Designing a minibinder against a VOC family protein

The target is a protein of the vicinal oxygen chelate (VOC) family from Streptosporangiaceae, possibly a single domain of it.

Target sequence: MTLGITHLVHANVVCADFDRSFDFYTRVLGARLIGRVFEFDAAADFQAILDVTGSVRCKAALLTWSDDDAATYLDLLCFADERGEPVPRTAKQPGLARLGLRVRDMTATLARIREHDVPVVAGPVTLTPMPGRHRHVLTIRDPDGTMLNLMEFPELGSGRG

Starting binder, a helical protein of 80 residues: MTRKELRKKIKELARKNLDDEDMEELRELAKELIKLIKEDPDNPENEPSYYSLDRVHDTFFYFFQQQGGGSSEDLDEFLS

Co-folded model of the target and the binder:
């Protein structure tokens, strides 16, 4: 027992166009900004962990869908000076595949996804991983091709109390 | 203020689009919370405070970059 890992604090998503991705996650997907948007030139040790040389202009935002401080949040980062080409992943490609996001209403979600021309990979489909538990799942891509599972968990109809 | 009250104020403040005065208020709240943790490191209320401070530290890491900052040690001093 040497590391003491307790939780997943955030996931980082790099985007090619900060304003487009920020609008997608906040306005389309309903994420909330934690604090503010930062624009900066990366300092030397940040450049070292990025393994880059020269001036590195960045924009960044911390985004959440939850009022619970323990919830994993999204760290959106853009490298404005250096164009990166998106490499959309397939489901079988090794590595970080996708993020799962819970939605309250798949019908409203699908309408909003279609209104904004968000790329749909698959679904919606209904999965029943065990008796009494259903999931309605839609797979989309963000503006840079990152796969997102949008998952609705309808309430169970059983009488528990 | 208690740890719980500080966490609540930090959460409420972080929901705003922070201007520079708001960032200074956030800094002061975080410093006060860190002080309480250091004074009583075995307090069970410390664990929820680390979640709040994770968000603050990420926020100030980017803010510190904007100010031309450097290492995490410099950030810790900035918040002390």
């Amino acid at each position: 027992m040497t590391l003491g890992i307790t939780h997943l604090v955030h996931a980082n998503v790099v985007c090619a166009d900060f304003d487009r991705s920020f609008d997608f996650y906040t306005r389309v997907l309903g994420a909330r900004l934690i604090g503010r948007v930062f624009e900066f030139d990366a300092a030397a040790d940040f450049q070292a962990i990025l393994d880059v040389t020269g001036s590195v202009r960045c924009k960044a935002a911390l985004l959440t869908w939850s009022d619970d401080d323990a919830a994993t949040y999204l760290d959106l980062l853009c490298f404005a000076d250096e164009r990166g080409e998106p490499v959309p992943r397939t489901a079988k490609q090794p590595g970080l595949a996708r993020l799962g996001l819970r939605v309250r209403d798949m019908t409203a979600t699908l309408a909003r996804i279609r209104e904004h021309d968000v790329p749909v990979v698959a679904g919606p489909v209904t999965l029943t991983p065990m008796p009494g538990r259903h999931r309605h799942v839609l797979t989309i891509r963000d503006p840079d091709g990152t796969m997102l599972n949008l998952m609705e968990f309808p309430e169970l109809g059983s009488g528990r109390g | 203020m208690t740890r719980k009250e500080l966490r609540k104020k930090i959460k409420e403040l972080a929901r705003k689009n922070l201007d520079d005065e708001d960032m200074e208020e956030l800094r002061e709240l975080a410093k006060e919370l860190i002080k309480l943790i250091k004074e009583d490191p075995d307090n069970p209320e410390n664990e929820p405070s680390y979640y709040s401070l994770d968000r603050v530290h990420d926020t100030f890491f980017y803010f510190f970059q904007q100010q031309g900052g450097g290492s995490s040690e410099d950030l810790d001093e900035f918040l002390s």

The target's site includes strands bearing His10, Phe38, Phe40, Leu62, Tyr73 and Asp75, with helical Phe46 nearby. Loops contribute Ile34, Gly35, Arg36 and the acidic run from Asp67 to Asp69. Every structure and outcome here is predicted, and nothing rests on a binding measurement. All changes are made to the binder, and each design is compared with the best so far, called the working design.

1. D20L/Q65L scores below the starting design. Binder Asp20 forms a salt bridge with target Arg36, while binder Gln65 lies against target Phe40 and Phe46 and hydrogen-bonds to the Ala43 backbone. Leucine side chains can make neither polar contact, a plausible cost, though the variant cannot be placed reliably.

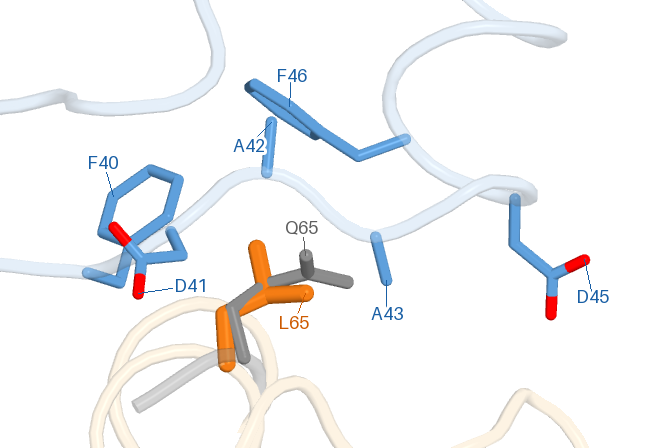
Q65L near target Phe40, Ala43 and Phe46, with the old side chain gray, the new one orange and target residues blue. Throughout, dashed lines are the polar contacts of just the one model drawn; the text counts only contacts that most of the models share.

2. With S52N/F61I/Y62F/F63L, computed binding goes down sharply. The binder's original aromatic side chains cover target Phe38, Phe40 and Phe46, and its Tyr62 and Ser52 hydrogen-bond to target Asp75 and Asp69, respectively. No dependable pose emerges, but losing two rings and the tyrosine hydroxyl may weaken this patch.

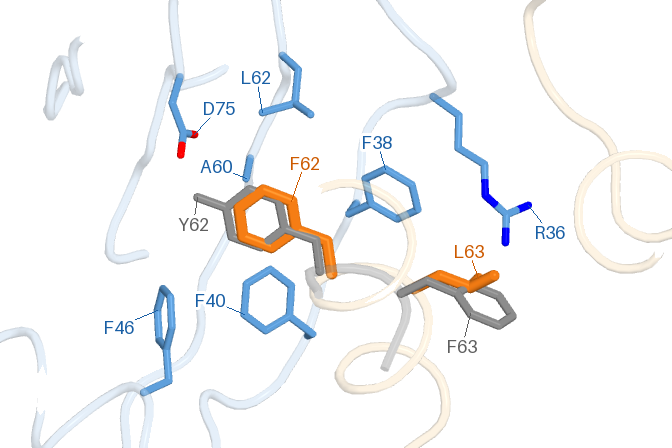
Y62F and F63L beside target Arg36, Phe38, Phe40 and Asp75.

3. D19E/R55S/Q66R/S71Y underperforms in silico. Binder Arg55 normally rests against target Ile34 and Tyr73 and pairs with Asp69, a reach that serine lacks. Q66R also puts a positive charge where the binder meets target Arg36. Either could hurt, although the new arrangement is uncertain.

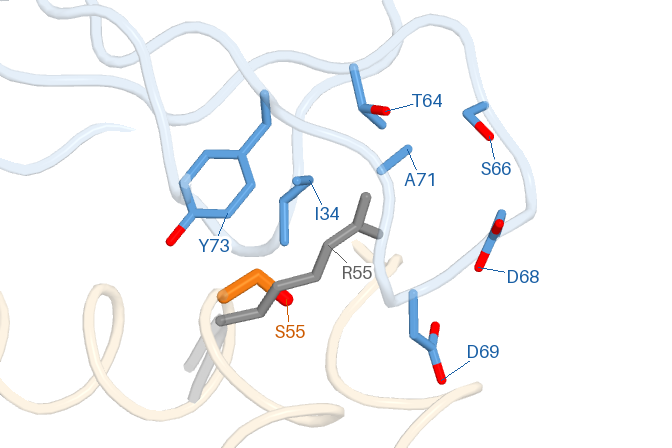
R55S among target Ile34, Asp68, Asp69 and Tyr73.

4. K11F/A14D/Y62F/S71L scores below the starting design. The changes remove the binder groups that hydrogen-bond to the target's Asp67 backbone and Asp75 side chain, and add a charge beside target Gly35. Without a trustworthy pose, these remain possible explanations.

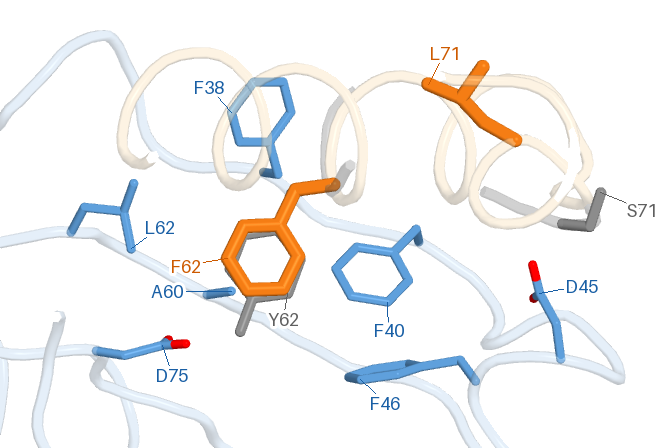
Y62F and S71L with target Phe40, Asp45, Phe46 and Asp75.

5. L18M/D19S/F60L/Q65N leaves computed binding about level, so the starting design stays. Binder Met18 reproduces leucine's contacts with target Gly35 and Arg36, and binder positions 19 and 60 contribute little contact. The shorter Asn65 gives up target Phe46 but retains Phe40 and the Ala43 backbone hydrogen bond, which may be enough.

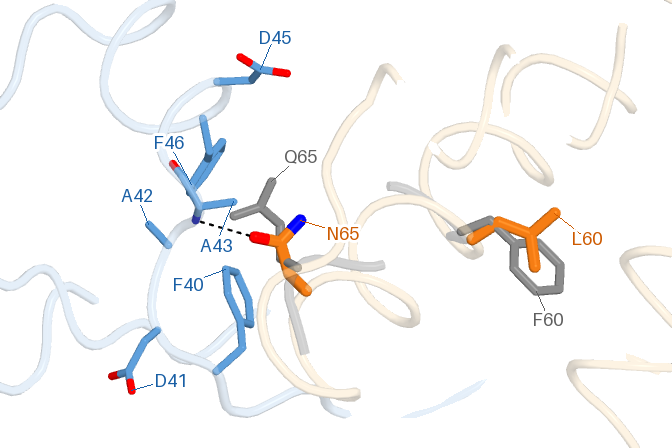
Q65N and F60L, with target Phe40, Ala43 and Phe46.

6. A14Y/L18M/D58H/D74E scores far above the starting design. Binder Asp58 sits close to target Asp75, where like charges repel. His58 instead hydrogen-bonds to that aspartate, keeps the bond to target Tyr73 and nestles against His10 and Leu62. Binder Tyr14 adds contact with target Ile34, while Glu74 has no lasting partner. Relief of the repulsion is a likely contributor, though no change is isolated. This becomes the working design.

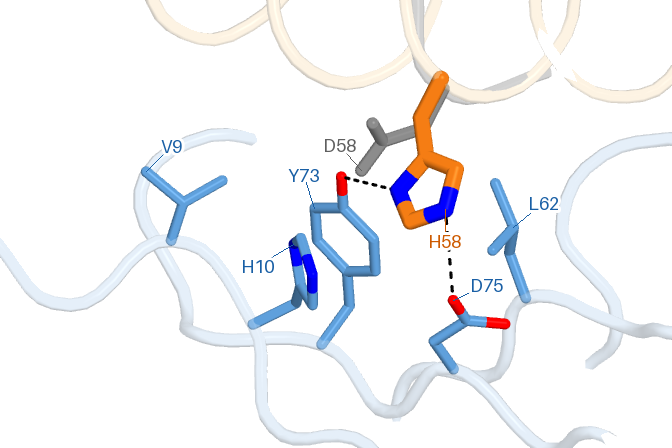
D58H among target His10, Leu62, Tyr73 and Asp75.

7. Computed binding goes down steeply with K16F/D19L/R55A/Y62V. Binder positions 16 and 19 only graze the target, but Arg55 and Tyr62 each combine broad packing with a bond to a target aspartate. Shortening both probably strips away much of the interface, although the pose is unresolved.

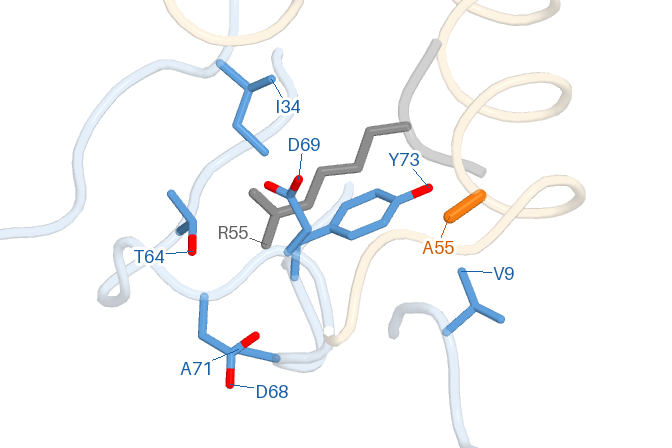
R55A laid onto the working design's pose, near target Ile34, Asp69 and Tyr73.

8. D19G/M23L/Y62F/F63E underperforms badly in silico. Binder Phe62 keeps most of tyrosine's packing but loses target Phe46 and the hydrogen bond to Asp75. Binder Leu23 shifts from target Phe38 to Arg36, and Glu63 gains a salt bridge with Arg36 as Gln66 loses its bond there. The new ion pair seems too little to offset the losses.

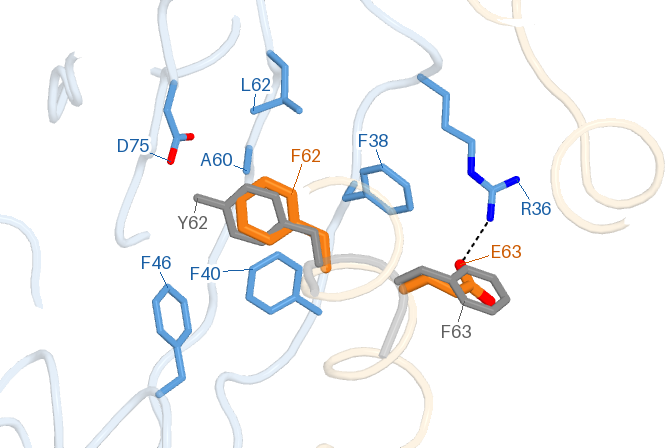
Y62F and F63E near target Arg36, Phe38, Phe46 and Asp75.

9. K11R/Y14L/M18L/H58D scores far below the working design. Binder Leu14 still touches target Ile34, Leu18 still meets Gly35, and Arg11 pairs with Asp69. Binder Asp58, however, brings back the negative charge beside target Asp75. Together with design 6, this suggests that histidine suits the pocket better.

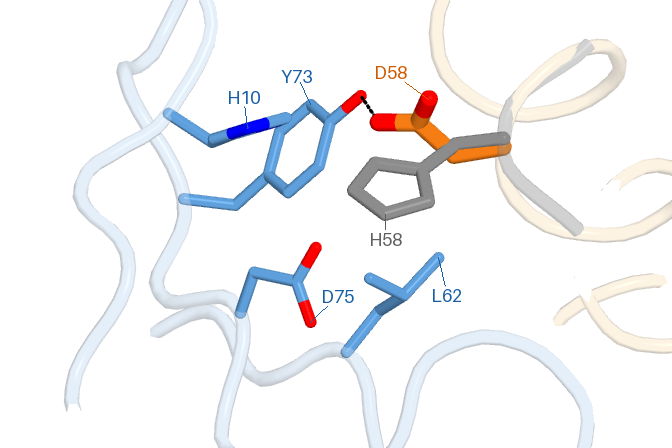
H58D beside target His10, Tyr73 and Asp75.

10. Y14L/T59V/Q65Y/Q66E roughly ties with the working design and is not kept. Binder Val59 adds nonpolar contact with target Ile34, and Glu66 turns a hydrogen bond with target Arg36 into a salt bridge. Binder Tyr65 keeps its packing but loses the bond to the target's Ala43 backbone, while Leu14 preserves the earlier contacts. Gains and losses may cancel.

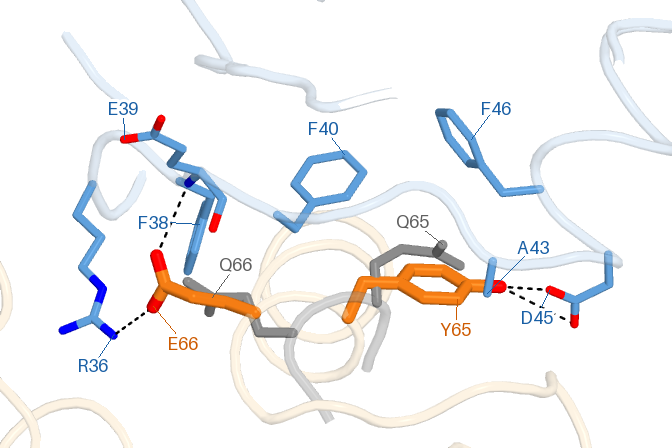
Q65Y and Q66E with target Arg36, Phe40, Ala43 and Phe46.

11. Under M18N/Y62V/G69H/G70N, computed binding goes down a long way. Valine at binder position 62 is too short to replace a ring spanning target Phe38, Phe40 and Leu62, and has no hydroxyl for Asp75. Replacing the binder's glycines may also strain their loop. The prediction settles on no reliable placement, so the cause stays open.

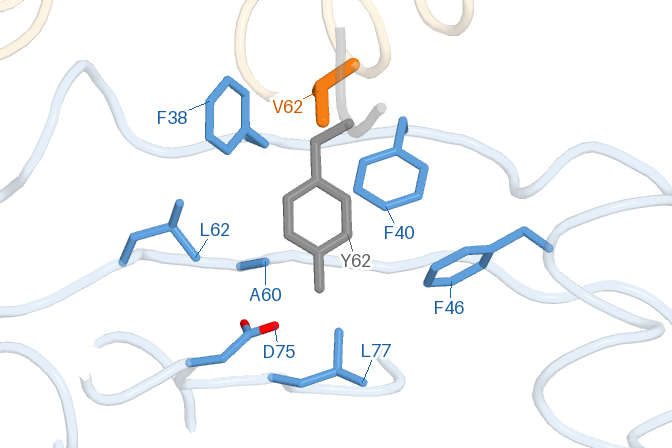
Y62V among target Phe38, Phe40, Leu62 and Asp75.

12. K11R/R15L/M18Q/D19E underperforms the working design in silico. Binder Leu15 gives up arginine's salt bridge with target Asp67 and only brushes the surface, and Gln66 loses its bond to target Arg36. These losses may outweigh the new links from binder Arg11 to target Asp69 and from Gln18 to the Arg36 backbone.

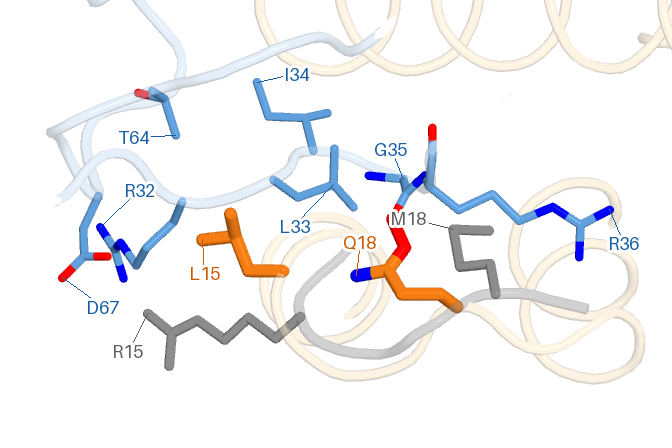
M18Q and R15L near target Arg32, Gly35, Arg36 and Asp67.

13. Y14Q/D19Q/Y51R/H58W scores far below the working design. Binder Trp58 touches only target His10, losing histidine's bonds to Tyr73 and Asp75, perhaps because the larger ring does not fit. Binder Arg51 loses contact with target Asp69, and Arg55 sheds hydrogen bonds to target Thr64 and the Asp68 backbone. Binder Gln14 preserves the earlier contacts.

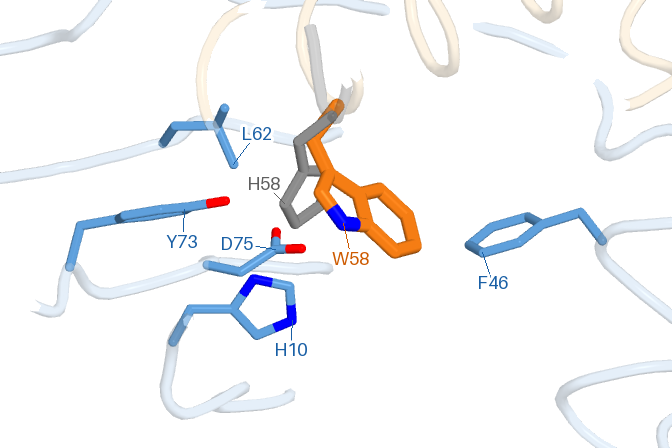
H58W with target His10, Leu62, Tyr73 and Asp75.

14. With T59V/F63Y/Q65N/Q66E, computed binding goes up. Binder Val59 extends beyond target Phe38 to Ile34 and Gly35. Binder Glu66 pairs with target Arg36 as Asp20 lets go of it, and Tyr63 keeps a ring against Arg36 and Phe38. Asn65 makes fewer contacts than glutamine but holds the target's Ala43 backbone. Design 10 shares T59V/Q66E without a gain, so the accompanying changes seem to matter. This is the new working design.

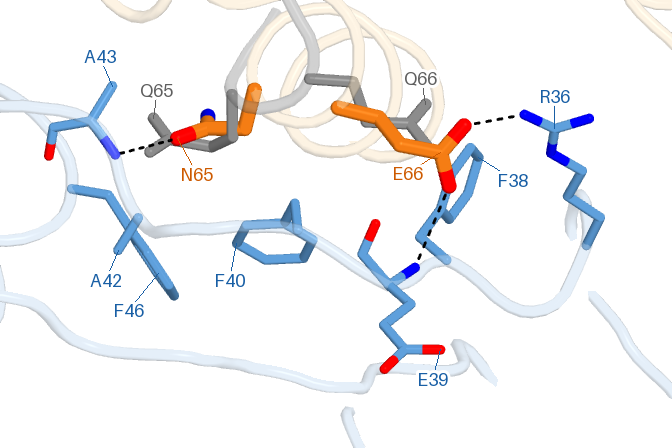
Q65N and Q66E beside target Arg36, Phe38, Phe40 and Ala43.

15. K11R/Y14L underperforms in silico. Binder Arg11 keeps the salt bridge with target Asp69 but loses lysine's bond to the Asp67 backbone. Binder Leu14 still meets target Ile34 and gains a backbone bond to Gly35, but no longer reaches Leu33. The binder's first helix may sit less well, though the two effects cannot be separated.

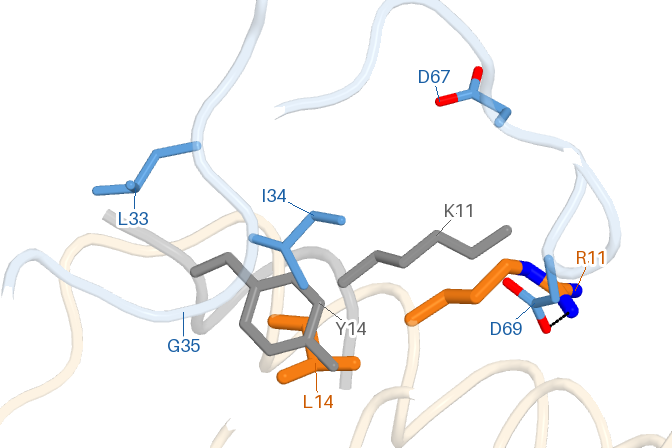
Y14L and K11R near target Leu33, Ile34, Asp67 and Asp69.

16. Y50R/H57R outperforms the working design in silico and replaces it. Neither binder position holds a steady target contact before or after, so direct contacts do not explain the gain. Elsewhere, binder Arg7 gains a salt bridge with target Asp68, while Lys11 loses its own with Asp69. Added positive charge might suit this acidic site at longer range.

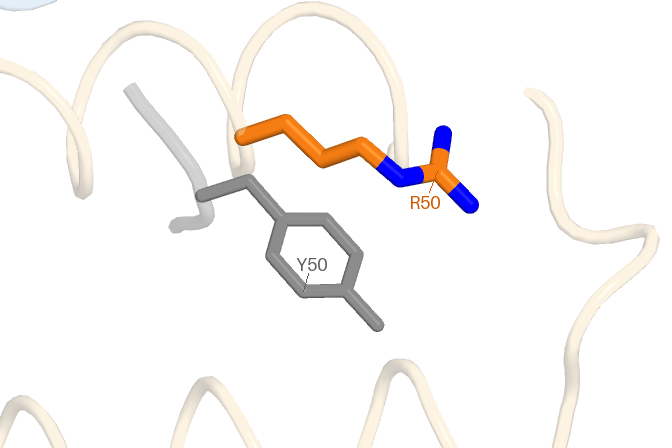
Y50R, with no target residue close enough to be drawn.

17. R15K/N65D makes little difference to computed binding and is not carried forward. Binder Lys15 loses the salt bridge with target Asp67 but also escapes the like charge of Arg32. Binder Asp65 stays against target Phe40 without the Ala43 backbone bond, and Glu73 no longer sits close to target Asp45. Reduced repulsion may balance the lost bonds.

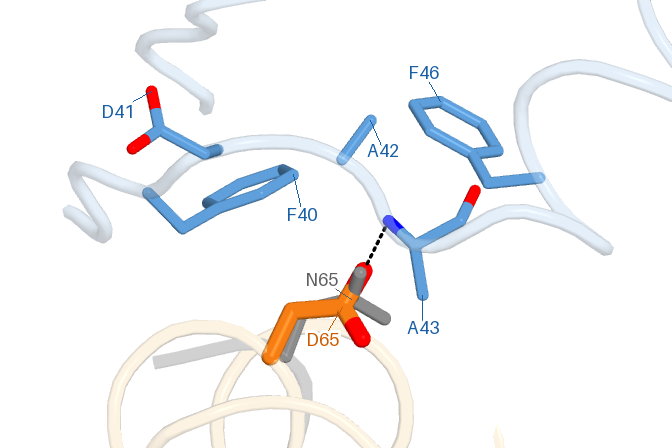
N65D near target Phe40, Ala43 and Phe46.

The best overall is design 16, which combines the changes from designs 6, 14 and 16. It scores far above the start, and its interface is predicted with confidence.

Final sequence: MTRKELRKKIKELYRKNMDDEDMEELRELAKELIKLIKEDPDNPENEPSRYSLDRVRHVFFYYFNEQGGGSSEELDEFLS

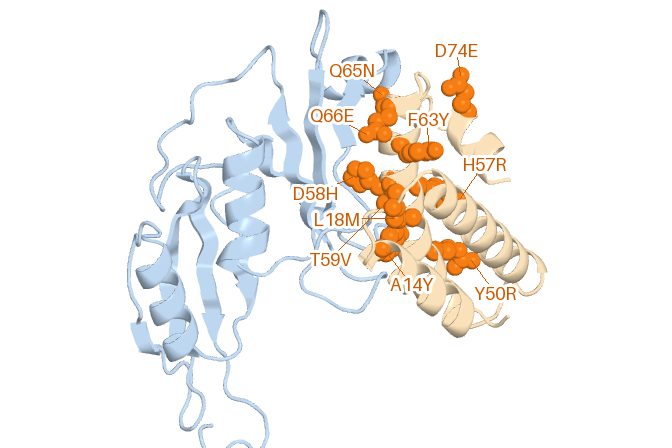
The final complex, with the target pale blue, the binder pale orange and side chains that differ from the start as orange spheres.

The predictions favor an interface built on the binder's third helix, although the changes always come in groups and individual credit is inferred. At its center, binder His58 and Tyr62 combine ring packing with hydrogen bonds to target Asp75, and Arg55 reaches across target Ile34, Asp69 and Tyr73. Around target Phe38, Phe40 and Phe46, the favored binder has a small nonpolar residue at 59, aromatic rings at 61 and 63, and a short polar side chain at 65. Its Glu66 complements target Arg36.

At the edge, the predictions favor binder Tyr14 against target Ile34, with Arg7 and Lys11 facing the acidic loop. Arginines at binder positions 50 and 57 help as a pair, for reasons that remain unclear. They argue against aspartate or tryptophan at binder position 58, a short side chain at 55, and phenylalanine or valine at 62, since every design that introduces one of these scores below its parent.